# What does this winged-helix surface ask of an antibody?

The target is a winged helix-turn-helix transcriptional regulator from Eubacteriales.

Target sequence: MNYIKLNKDINEVSINGKNISLTNQEAALLEALMENPDTTLSRDSLLKDVWGYKSAGVTRTVDVHIQRLRRKIGTDMIETVHRCGYRLNLDPS

Starting antibody, heavy-chain and light-chain variable domains: VH: EVQLQQSGPELVKPGASVKMSCKASGYDFNTNPIHWVKQKPGQGLEWIGYIRPLYGSTKYNEKFKGKATLTSDKSSSTAYMELSSLASEDSAVYYCARFNNEEGLDYWGQGTLVTVSA VL: NIMMTQSPSSLAVSAGEKVTMSCKSSQSLLYDDDEENFLAWYQQKPGQSPKLLIYWASTRYSGVPDRFTGSGSGTDFTLTISSVQAEDLAVYYCHQDYKGYTFGGGTKLEIK

A model of the two together, with the target as the first chain:
């Protein structure tokens, strides 16, 4: 099980003791996933919650930021759930 | 029309607390963060923090942790900021502003003047 | 923490003149794989609340006259007013929202 600690006020995440700097959007996206562990969050839900978008046509923003977040924290903790959205999984093995 | 209406000026004594309000209208209050900004007389703008009303998520400037507390009430479309342990350096105008997507602070309240006087 | 430095702190020009002012960040405001810089410009006229002018370094907010132009990328940004009008008397603030939220110290524009 991975240990993850987000200090959102300084945009820093600790992954198993290793500190990583995040942008505002990456930190907000990670916060949303961490507040709903093992829960699939839809692209529309993430757009509303993280970006405040009302228009359904901008879901690519979520995908881009998920990819950015995966590059920083590793690909195995953020799970794509086909046709449903994204989910944080702290025990991906 | 998007509007942010702030509560009126406050004259308070050192050591007291004040809670000010920012009432939103003209949009769905839950869709955008409300940011708070301090401006001392004749000085620049200083970011305090924000609240996302949907789940009450907050973010603070480290300088204002323990000084400012941000809350909101979805049913009245109102954001609040409480300032505690007031001192003379807290005398300022305090603005609330809506953050629009990734663009910026597009609508601002008129400001709440707080004066801390002995 | 990203620091924002504006220069000059103040300037005065005649109506109709071109004005430029500088904003520098201590870190790049550009995403690695995006063209967008997370830099905004705000105008605050005397006795008024700030008003959004420019976002993403160069995109004018709705209703902003085209005499206002934002430019620059990375760490160096410029706000230009191509023909200053009397109503442009204000303090201008740059602001970053890349990591945290930071205003610059402001540039006060006066009209002679």
């Amino acid at each position: 099980m991975n240990y993850i600690k987000l200090n959102k006020d300084i945009n820093e995440v600790s992954i198993n003791g290793k500190n990583i700097s995040l942008t505002n959007q990456e930190a907000a996206l990670l916060e949303a996933l961490m507040e709903n562990p093992d829960t699939t969050l839809s692209r529309d839900s993430l757009l509303k919650d993280v970006w405040g978008y009302k228009s359904a046509g901008v879901t690519r923003t979520v995908d881009v930021h998920i990819q950015r977040l995966r590059r920083k924290i590793g690909t195995d903790m953020i799970e794509t759930v086909h046709r449903c959205g994204y989910r944080l999984n702290l025990d991906p093995s | 029309e998007v509007q942010l209406q702030q509560s009126g000026p406050e004259l308070v004594k050192p050591g007291a607390s004040v809670k000010m309000s920012c009432k939103a209208s003209g949009y769905d209050f839950n869709t955008n963060p409300i940011h708070w900004v301090k401006q001392k007389p004749g000085q620049g703008l200083e970011w305090i923090g924000y609240i996302r009303p949907l789940y009450g998520s907050t973010k603070y400037n480290e300088k204002f942790k323990g000084k400012a507390t941000l809350t909101s009430d979805k049913s009245s479309s109102t954001a609040y900021m409480e300032l505690s342990s007031l001192a003379s350096e807290d005398s300022a105008v305090y603005y609330c502003a809506r953050f629009n997507n990734e663009e910026g602070l597009d609508y601002w309240g008129q400001g709440t003047l707080v004066t801390v006087s002995a | 923490n990203i620091m924002m430095t504006q220069s000059p702190s103040s300037l005065a020009v005649s109506a109709g003149e071109k004005v430029t002012m500088s904003c520098k960040s201590s870190q790049s405001l550009l995403y690695d794989d995006d063209e967008e810089n997370f830099l905004a410009w705000y105008q605050q006229k005397p006795g008024q609340s700030p008003k959004l002018l420019i976002y993403w370094a160069s995109t004018r907010y709705s209703g902003v006259p085209d005499r206002f132009t934002g430019s620059g990328s990375g760490t160096d940004f410029t706000l230009t007013i191509s023909s200053v009008q009397a109503e442009d008397l204000a303090v201008y603030y740059c602001h970053q929202d890349y990591k945290g939220y930071t205003f610059g110290g402001g540039t006060k524009l006066e009209i002679k």

Residues are numbered sequentially along each chain shown. Nobody has measured binding here: the structures and the outcomes alike are computed predictions.

Where does the antibody sit? The modelled site combines target helix residues, including Asn24, Glu31, Glu35 and Asp49, with nearby strand and loop residues such as Lys8, Asp9 and Thr23. It is largely polar and carries both charges. In the starting model, the light-chain CDR-L3 lies along Thr23 and Asn24, while the heavy-chain CDR-H2 reaches Lys8, Glu31 and Asp49.

## 1. Light-chain residue 98, aspartate

Tyr98 sits in CDR-L3. What follows from aspartate in place of Tyr98?

Prediction: the variant scores below the starting design, which remains the best design so far. Tyr98 packs against target Thr23 and shares a backbone-to-backbone hydrogen bond with Asn24. With Asp98, the model finds no placement it can trust. A likely reason is that a small, charged side chain cannot replace the aromatic ring.

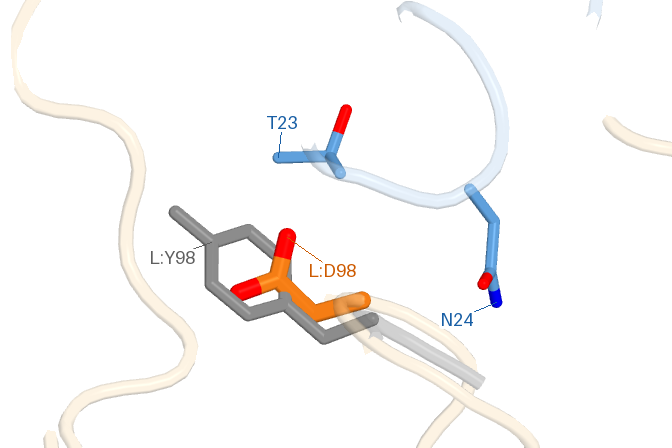
Light-chain aspartate (orange) in place of Tyr98 (gray), with target Thr23 and Asn24 in blue. The close-ups each come from a single predicted structure, whose polar contacts are dashed; a bond that most other predictions lack is treated as absent in the text.

## 2. Light-chain residue 101, serine

Three residues along CDR-L3, how much depends on the ring of Tyr101? Consider serine in its place.

Prediction: this substitution is predicted to destabilize the complex severely, so the starting design is kept. Tyr101 packs on target Asn24 and hydrogen-bonds to it. Serine keeps a hydroxyl but has no ring, and the modelled placement becomes unreliable. The missing aromatic surface probably matters.

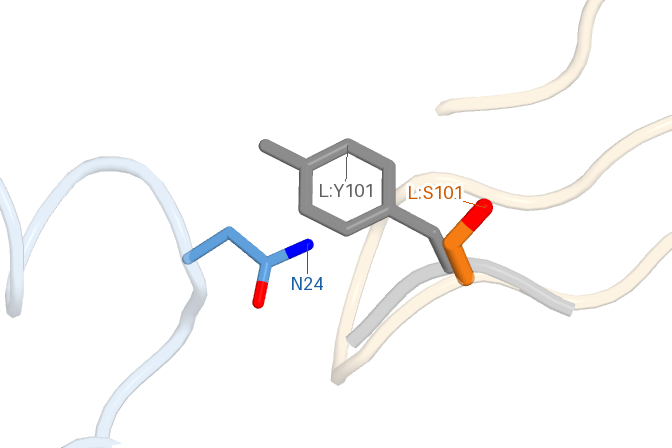
Light-chain serine in place of Tyr101, with target Asn24.

## 3. Heavy-chain residue 28 and light-chain residue 101

Now two substitutions together: tyrosine in place of heavy-chain Asp28, in CDR-H1, and threonine in place of light-chain Tyr101. Where does the pair land?

Prediction: far below the best design so far, which does not change. Asp28 makes only slight contact with target Lys54, whereas Tyr101 holds Asn24. Neither new residue can be placed with confidence. Loss of the ring at 101 is a plausible cause, but the pair does not isolate it.

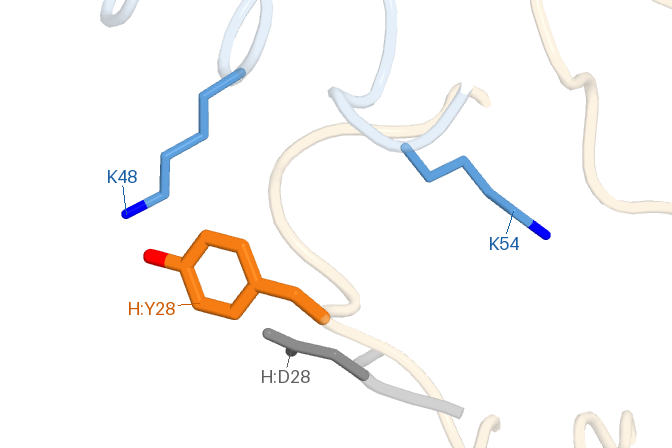
Heavy-chain tyrosine in place of Asp28, with target Lys48 and Lys54.

## 4. Heavy-chain residue 102 and light-chain residue 30

What if CDR-H3 receives tryptophan in place of heavy-chain Glu102, while CDR-L1 receives serine in place of light-chain Leu30?

Prediction: the variant scores above the starting design and becomes the best design so far. Glu102 only grazes target Trp51, Tyr53 and Thr61. Trp102 packs on Asn24, Gln25 and Trp51, and its side chain hydrogen-bonds to the backbone of Val50. Residue 30 has no steady target contact before or after. The large aromatic side chain probably contributes, though the two substitutions came together.

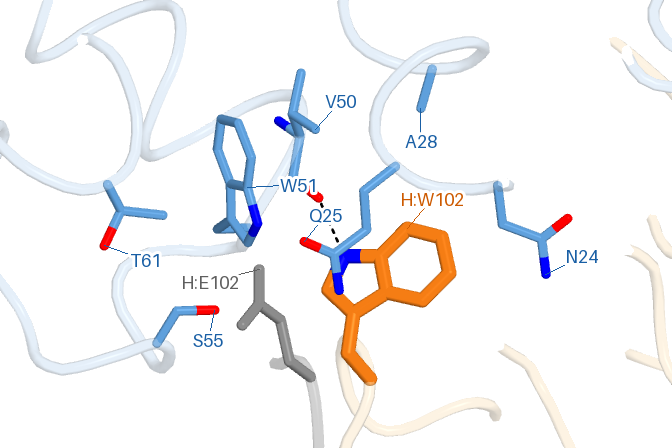
Heavy-chain tryptophan in place of Glu102, with target Asn24, Gln25, Ala28, Val50, Trp51, Ser55 and Thr61.

## 5. Heavy-chain residue 102 and light-chain residue 30, again

Could an acid serve at the same CDR-H3 position? This variant has aspartate in place of heavy-chain Trp102 and leucine in place of light-chain Ser30.

Prediction: it scores below the best design so far, so Trp102 and Ser30 stay. Asp102 has no steady target contact, and the tryptophan's packing and hydrogen bond disappear. Heavy-chain Arg52 gains a salt bridge with target Asp49, evidently without making up the difference. Aspartate probably offers too little surface here, but residue 30 changed too.

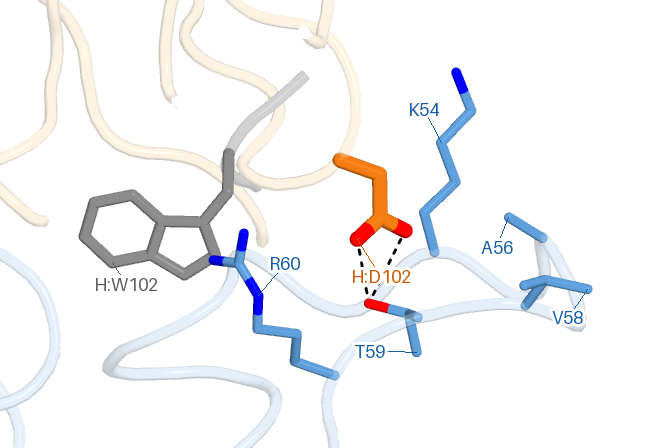
Heavy-chain aspartate in place of Trp102, the old binder laid onto the new pose, with target Lys54, Ala56, Val58, Thr59 and Arg60.

## 6. Heavy-chain residue 57, threonine

Does one extra methyl group matter in CDR-H2? Try threonine in place of Ser57.

Prediction: the variant scores level with the best design so far, which is retained. Ser57 lightly touches target Lys8 and Glu31; Thr57 lightly touches Lys8 and Glu35. Both side chains are small and carry a hydroxyl, which may explain why so little changes.

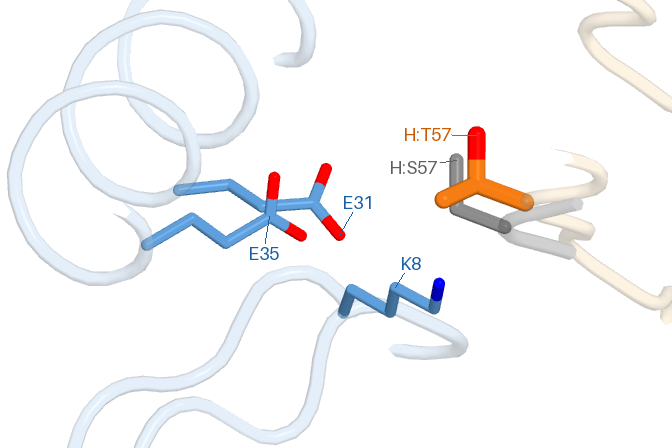
Heavy-chain threonine in place of Ser57, with target Lys8, Glu31 and Glu35.

## 7. Heavy-chain residue 102 and light-chain residue 98

Can a smaller aromatic ring stand in for a larger one? Here histidine takes the place of heavy-chain Trp102, and serine the place of light-chain Tyr98.

Prediction: no meaningful change in score, and the best design so far is not replaced. His102 only brushes target Trp51. Ser98 keeps the backbone bond to Asn24 but loses the packing on Thr23. The whole pose shifts, and heavy-chain Thr31, Tyr50 and Arg52 gain contacts with Lys48, Lys8 and the backbone of Ala28. Those gains may offset the losses.

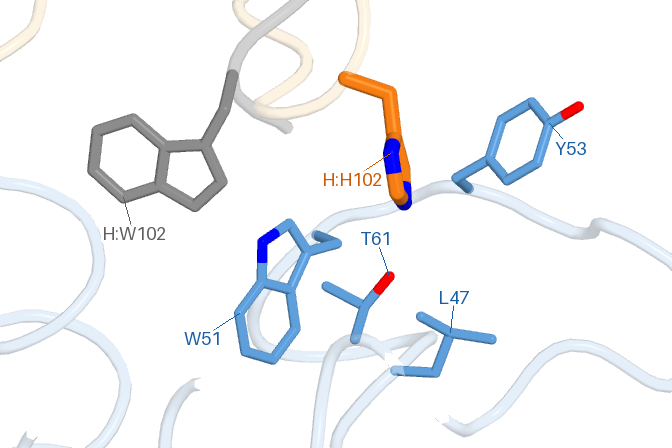
Heavy-chain histidine in place of Trp102, the old binder laid onto the new pose, with target Leu47, Trp51, Tyr53 and Thr61.

## 8. Light-chain residue 97, threonine

Is the charge of Asp97, in CDR-L3, needed? Test threonine in its place.

Prediction: the two designs score about equally, and Asp97 is kept. Before and after, the backbone of residue 97 hydrogen-bonds to target Asn24. Since the backbone makes that contact, the side chain is probably less important.

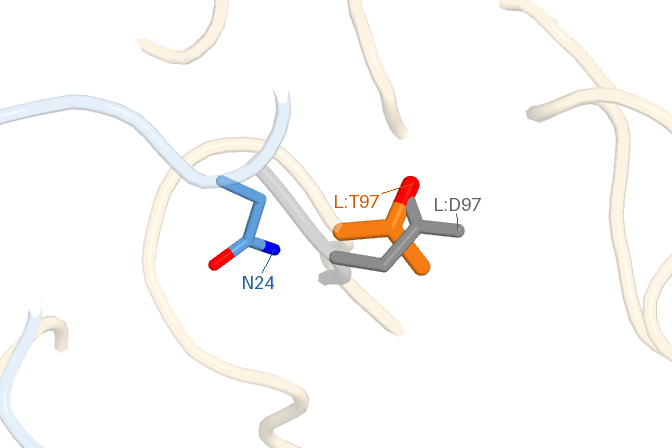
Light-chain threonine in place of Asp97, with target Asn24.

## 9. Light-chain residues 98 and 99

What happens when neighboring CDR-L3 residues change together, with lysine in place of Tyr98 and aspartate in place of Lys99?

Prediction: the double variant falls far below the best design so far, which stands. Tyr98 packs on target Thr23 and bonds with Asn24 through its backbone; Lys99 has only light contacts, including Ser21 and Leu22. The new loop has no dependable placement. Losing the ring at 98 may hurt, but the charge reversal at 99 cannot be separated from it.

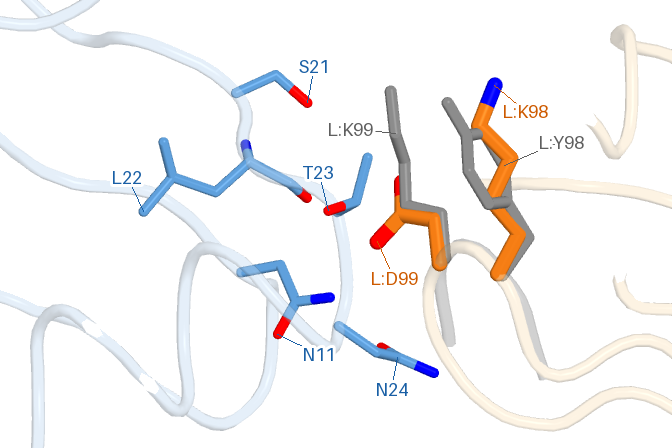
Light-chain lysine in place of Tyr98 and aspartate in place of Lys99, laid onto the earlier design's pose, with target Asn11, Ser21, Leu22, Thr23 and Asn24.

## 10. Light-chain residue 98, arginine

Might a long side chain do what the tyrosine does? Put arginine in place of Tyr98.

Prediction: this substitution is predicted to destabilize the complex, and Tyr98 remains. Yet Arg98 keeps both the packing on target Thr23 and the backbone bond with Asn24. Nearby, light-chain Glu35 loses its salt bridge with Arg68, while Asp33 gains one with Arg71. These contacts do not clearly explain the drop.

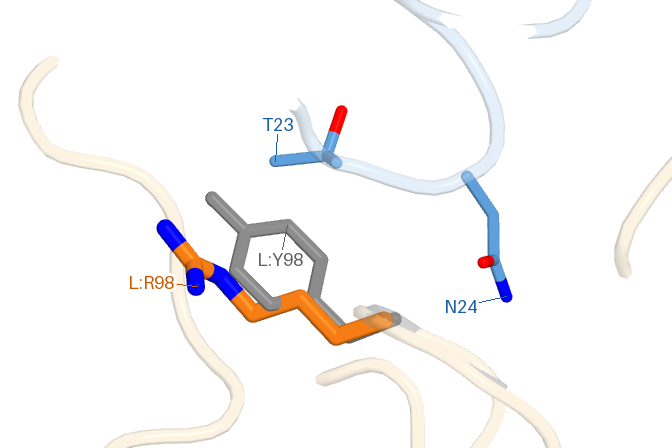
Light-chain arginine in place of Tyr98, with target Thr23 and Asn24.

## 11. Heavy-chain residues 101 and 102

How does the tip of CDR-H3 take two acids, aspartate in place of Asn101 and aspartate in place of Trp102?

Prediction: very poorly; the variant scores far below the best design so far, which is unchanged. Asn101 packs on target Trp51, and Trp102 covers Asn24, Gln25 and Trp51. The model cannot place either aspartate reliably. Lost aromatic surface is a reasonable suspect, although the share due to each position is unknown.

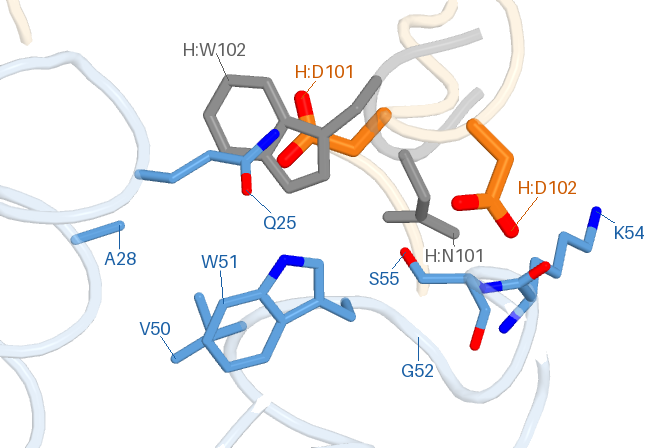
Heavy-chain aspartates in place of Asn101 and Trp102, laid onto the earlier design's pose, with target Gln25, Ala28, Val50, Trp51, Gly52, Lys54 and Ser55.

## 12. Heavy-chain residue 103 and light-chain residue 98

Suppose lysine replaces heavy-chain Glu103, in CDR-H3, and aspartate replaces light-chain Tyr98. What then?

Prediction: a large loss, leaving the best design so far in place. Glu103 lies lightly against target Lys54, so lysine would bring like charges together. Tyr98 again gives up its contacts with Thr23 and Asn24, and no trustworthy placement emerges. Either substitution could contribute.

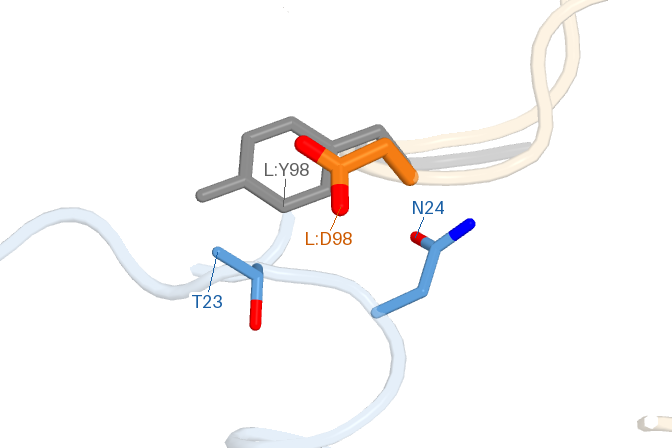
Light-chain aspartate in place of Tyr98, laid onto the earlier design's pose, with target Thr23 and Asn24.

## 13. Heavy-chain residue 59, proline

Lys59 in CDR-H2 is long and charged. What does proline in its place do?

Prediction: the variant is predicted to stabilize the complex and becomes the best design so far. Lys59 had hydrogen bonds to target Asn11, Asn24 and the backbone of Lys8; Pro59 keeps only packing on Lys8. Meanwhile heavy-chain Tyr55 gains packing on Glu31, Ala32 and Glu35. Removing a positive charge beside Lys8 may also help.

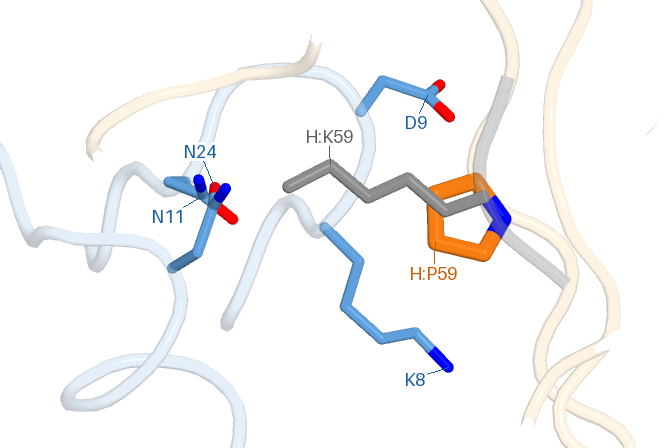
Heavy-chain proline in place of Lys59, with target Lys8, Asp9, Asn11 and Asn24.

## 14. Light-chain residues 100 and 101

Can new contacts at one CDR-L3 position pay for a change next door? Histidine takes the place of Gly100, and leucine the place of Tyr101.

Prediction: the pair scores far below the best design so far, and Pro59's design is kept. His100 retains the backbone bond to target Asn24 and adds a side-chain bond to the backbone of Asp9. Leu101, however, has no steady contact, where Tyr101 packed on Asn24. Leucine is greasy but not aromatic, which may matter; the paired change leaves doubt.

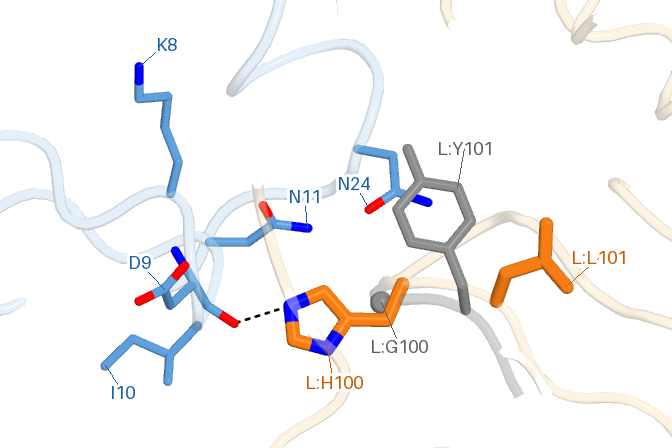
Light-chain histidine in place of Gly100 and leucine in place of Tyr101, with target Lys8, Asp9, Ile10, Asn11 and Asn24.

## 15. Light-chain residue 98, threonine

Is the backbone bond at residue 98 enough by itself? Consider threonine in place of Tyr98.

Prediction: the variant scores below the best design so far, which holds. Thr98 keeps the backbone bond with target Asn24 but loses the packing on Thr23. A new salt bridge between light-chain Asp32 and Arg68 does not rescue it. The smaller, non-aromatic side chain probably covers too little.

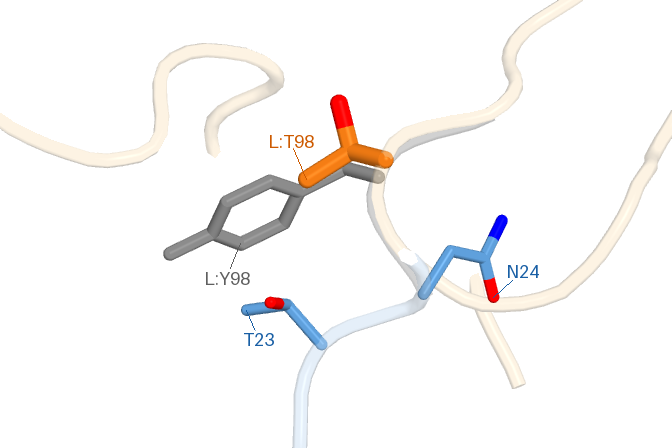
Light-chain threonine in place of Tyr98, with target Thr23 and Asn24.

## Which design stands at the end?

The best overall is the variant with proline in place of heavy-chain Lys59. It also carries tryptophan in place of heavy-chain Glu102 and serine in place of light-chain Leu30. It is predicted to score far above the starting design.

Final antibody, heavy-chain and light-chain variable domains: VH: EVQLQQSGPELVKPGASVKMSCKASGYDFNTNPIHWVKQKPGQGLEWIGYIRPLYGSTPYNEKFKGKATLTSDKSSSTAYMELSSLASEDSAVYYCARFNNWEGLDYWGQGTLVTVSA VL: NIMMTQSPSSLAVSAGEKVTMSCKSSQSLSYDDDEENFLAWYQQKPGQSPKLLIYWASTRYSGVPDRFTGSGSGTDFTLTISSVQAEDLAVYYCHQDYKGYTFGGGTKLEIK

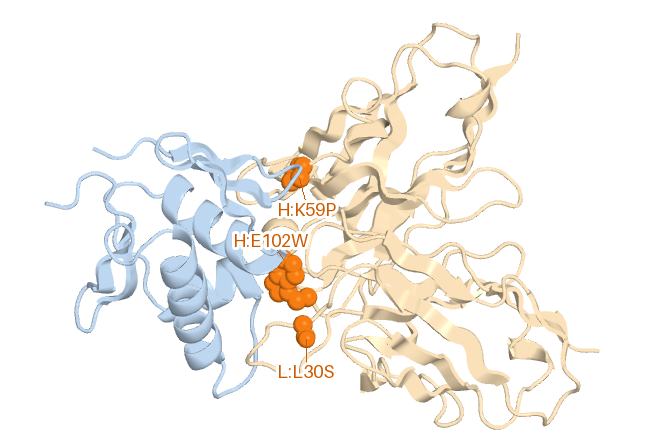
The whole final complex, target pale blue and binder pale orange, with side chains that differ from the start as orange spheres.

## What does this target want from a binder?

The predictions favor aromatic side chains facing Thr23 and Asn24. At light-chain residue 101, tyrosine outscores serine directly, and the variants with threonine or leucine there also fall far behind, though each carried a second substitution. At light-chain residue 98, tyrosine outscores aspartate, arginine and threonine. Serine there, paired with His102, scores level, so the preference is not absolute.

At heavy-chain residue 102, they favor a broad aromatic such as tryptophan near Asn24, Gln25 and Trp51, and disfavor aspartate. Every test there involved a partner, so the size of its own effect stays uncertain. At heavy-chain residue 59, compact proline is favored over lysine beside Lys8, with Tyr55 packing on the helix at Glu31, Ala32 and Glu35.

Charge pairs also appear in the final model: heavy-chain Arg52 with Glu31, and Lys65 with Asp9. Neither residue was varied, so keeping them is a cautious choice, not a tested lesson. Heavy-chain residue 57 and light-chain residue 97 look more tolerant, at least to the threonine tried at each. Above all, the predictions advise against trading the CDR-L3 tyrosines for small or charged side chains, even where a backbone bond survives.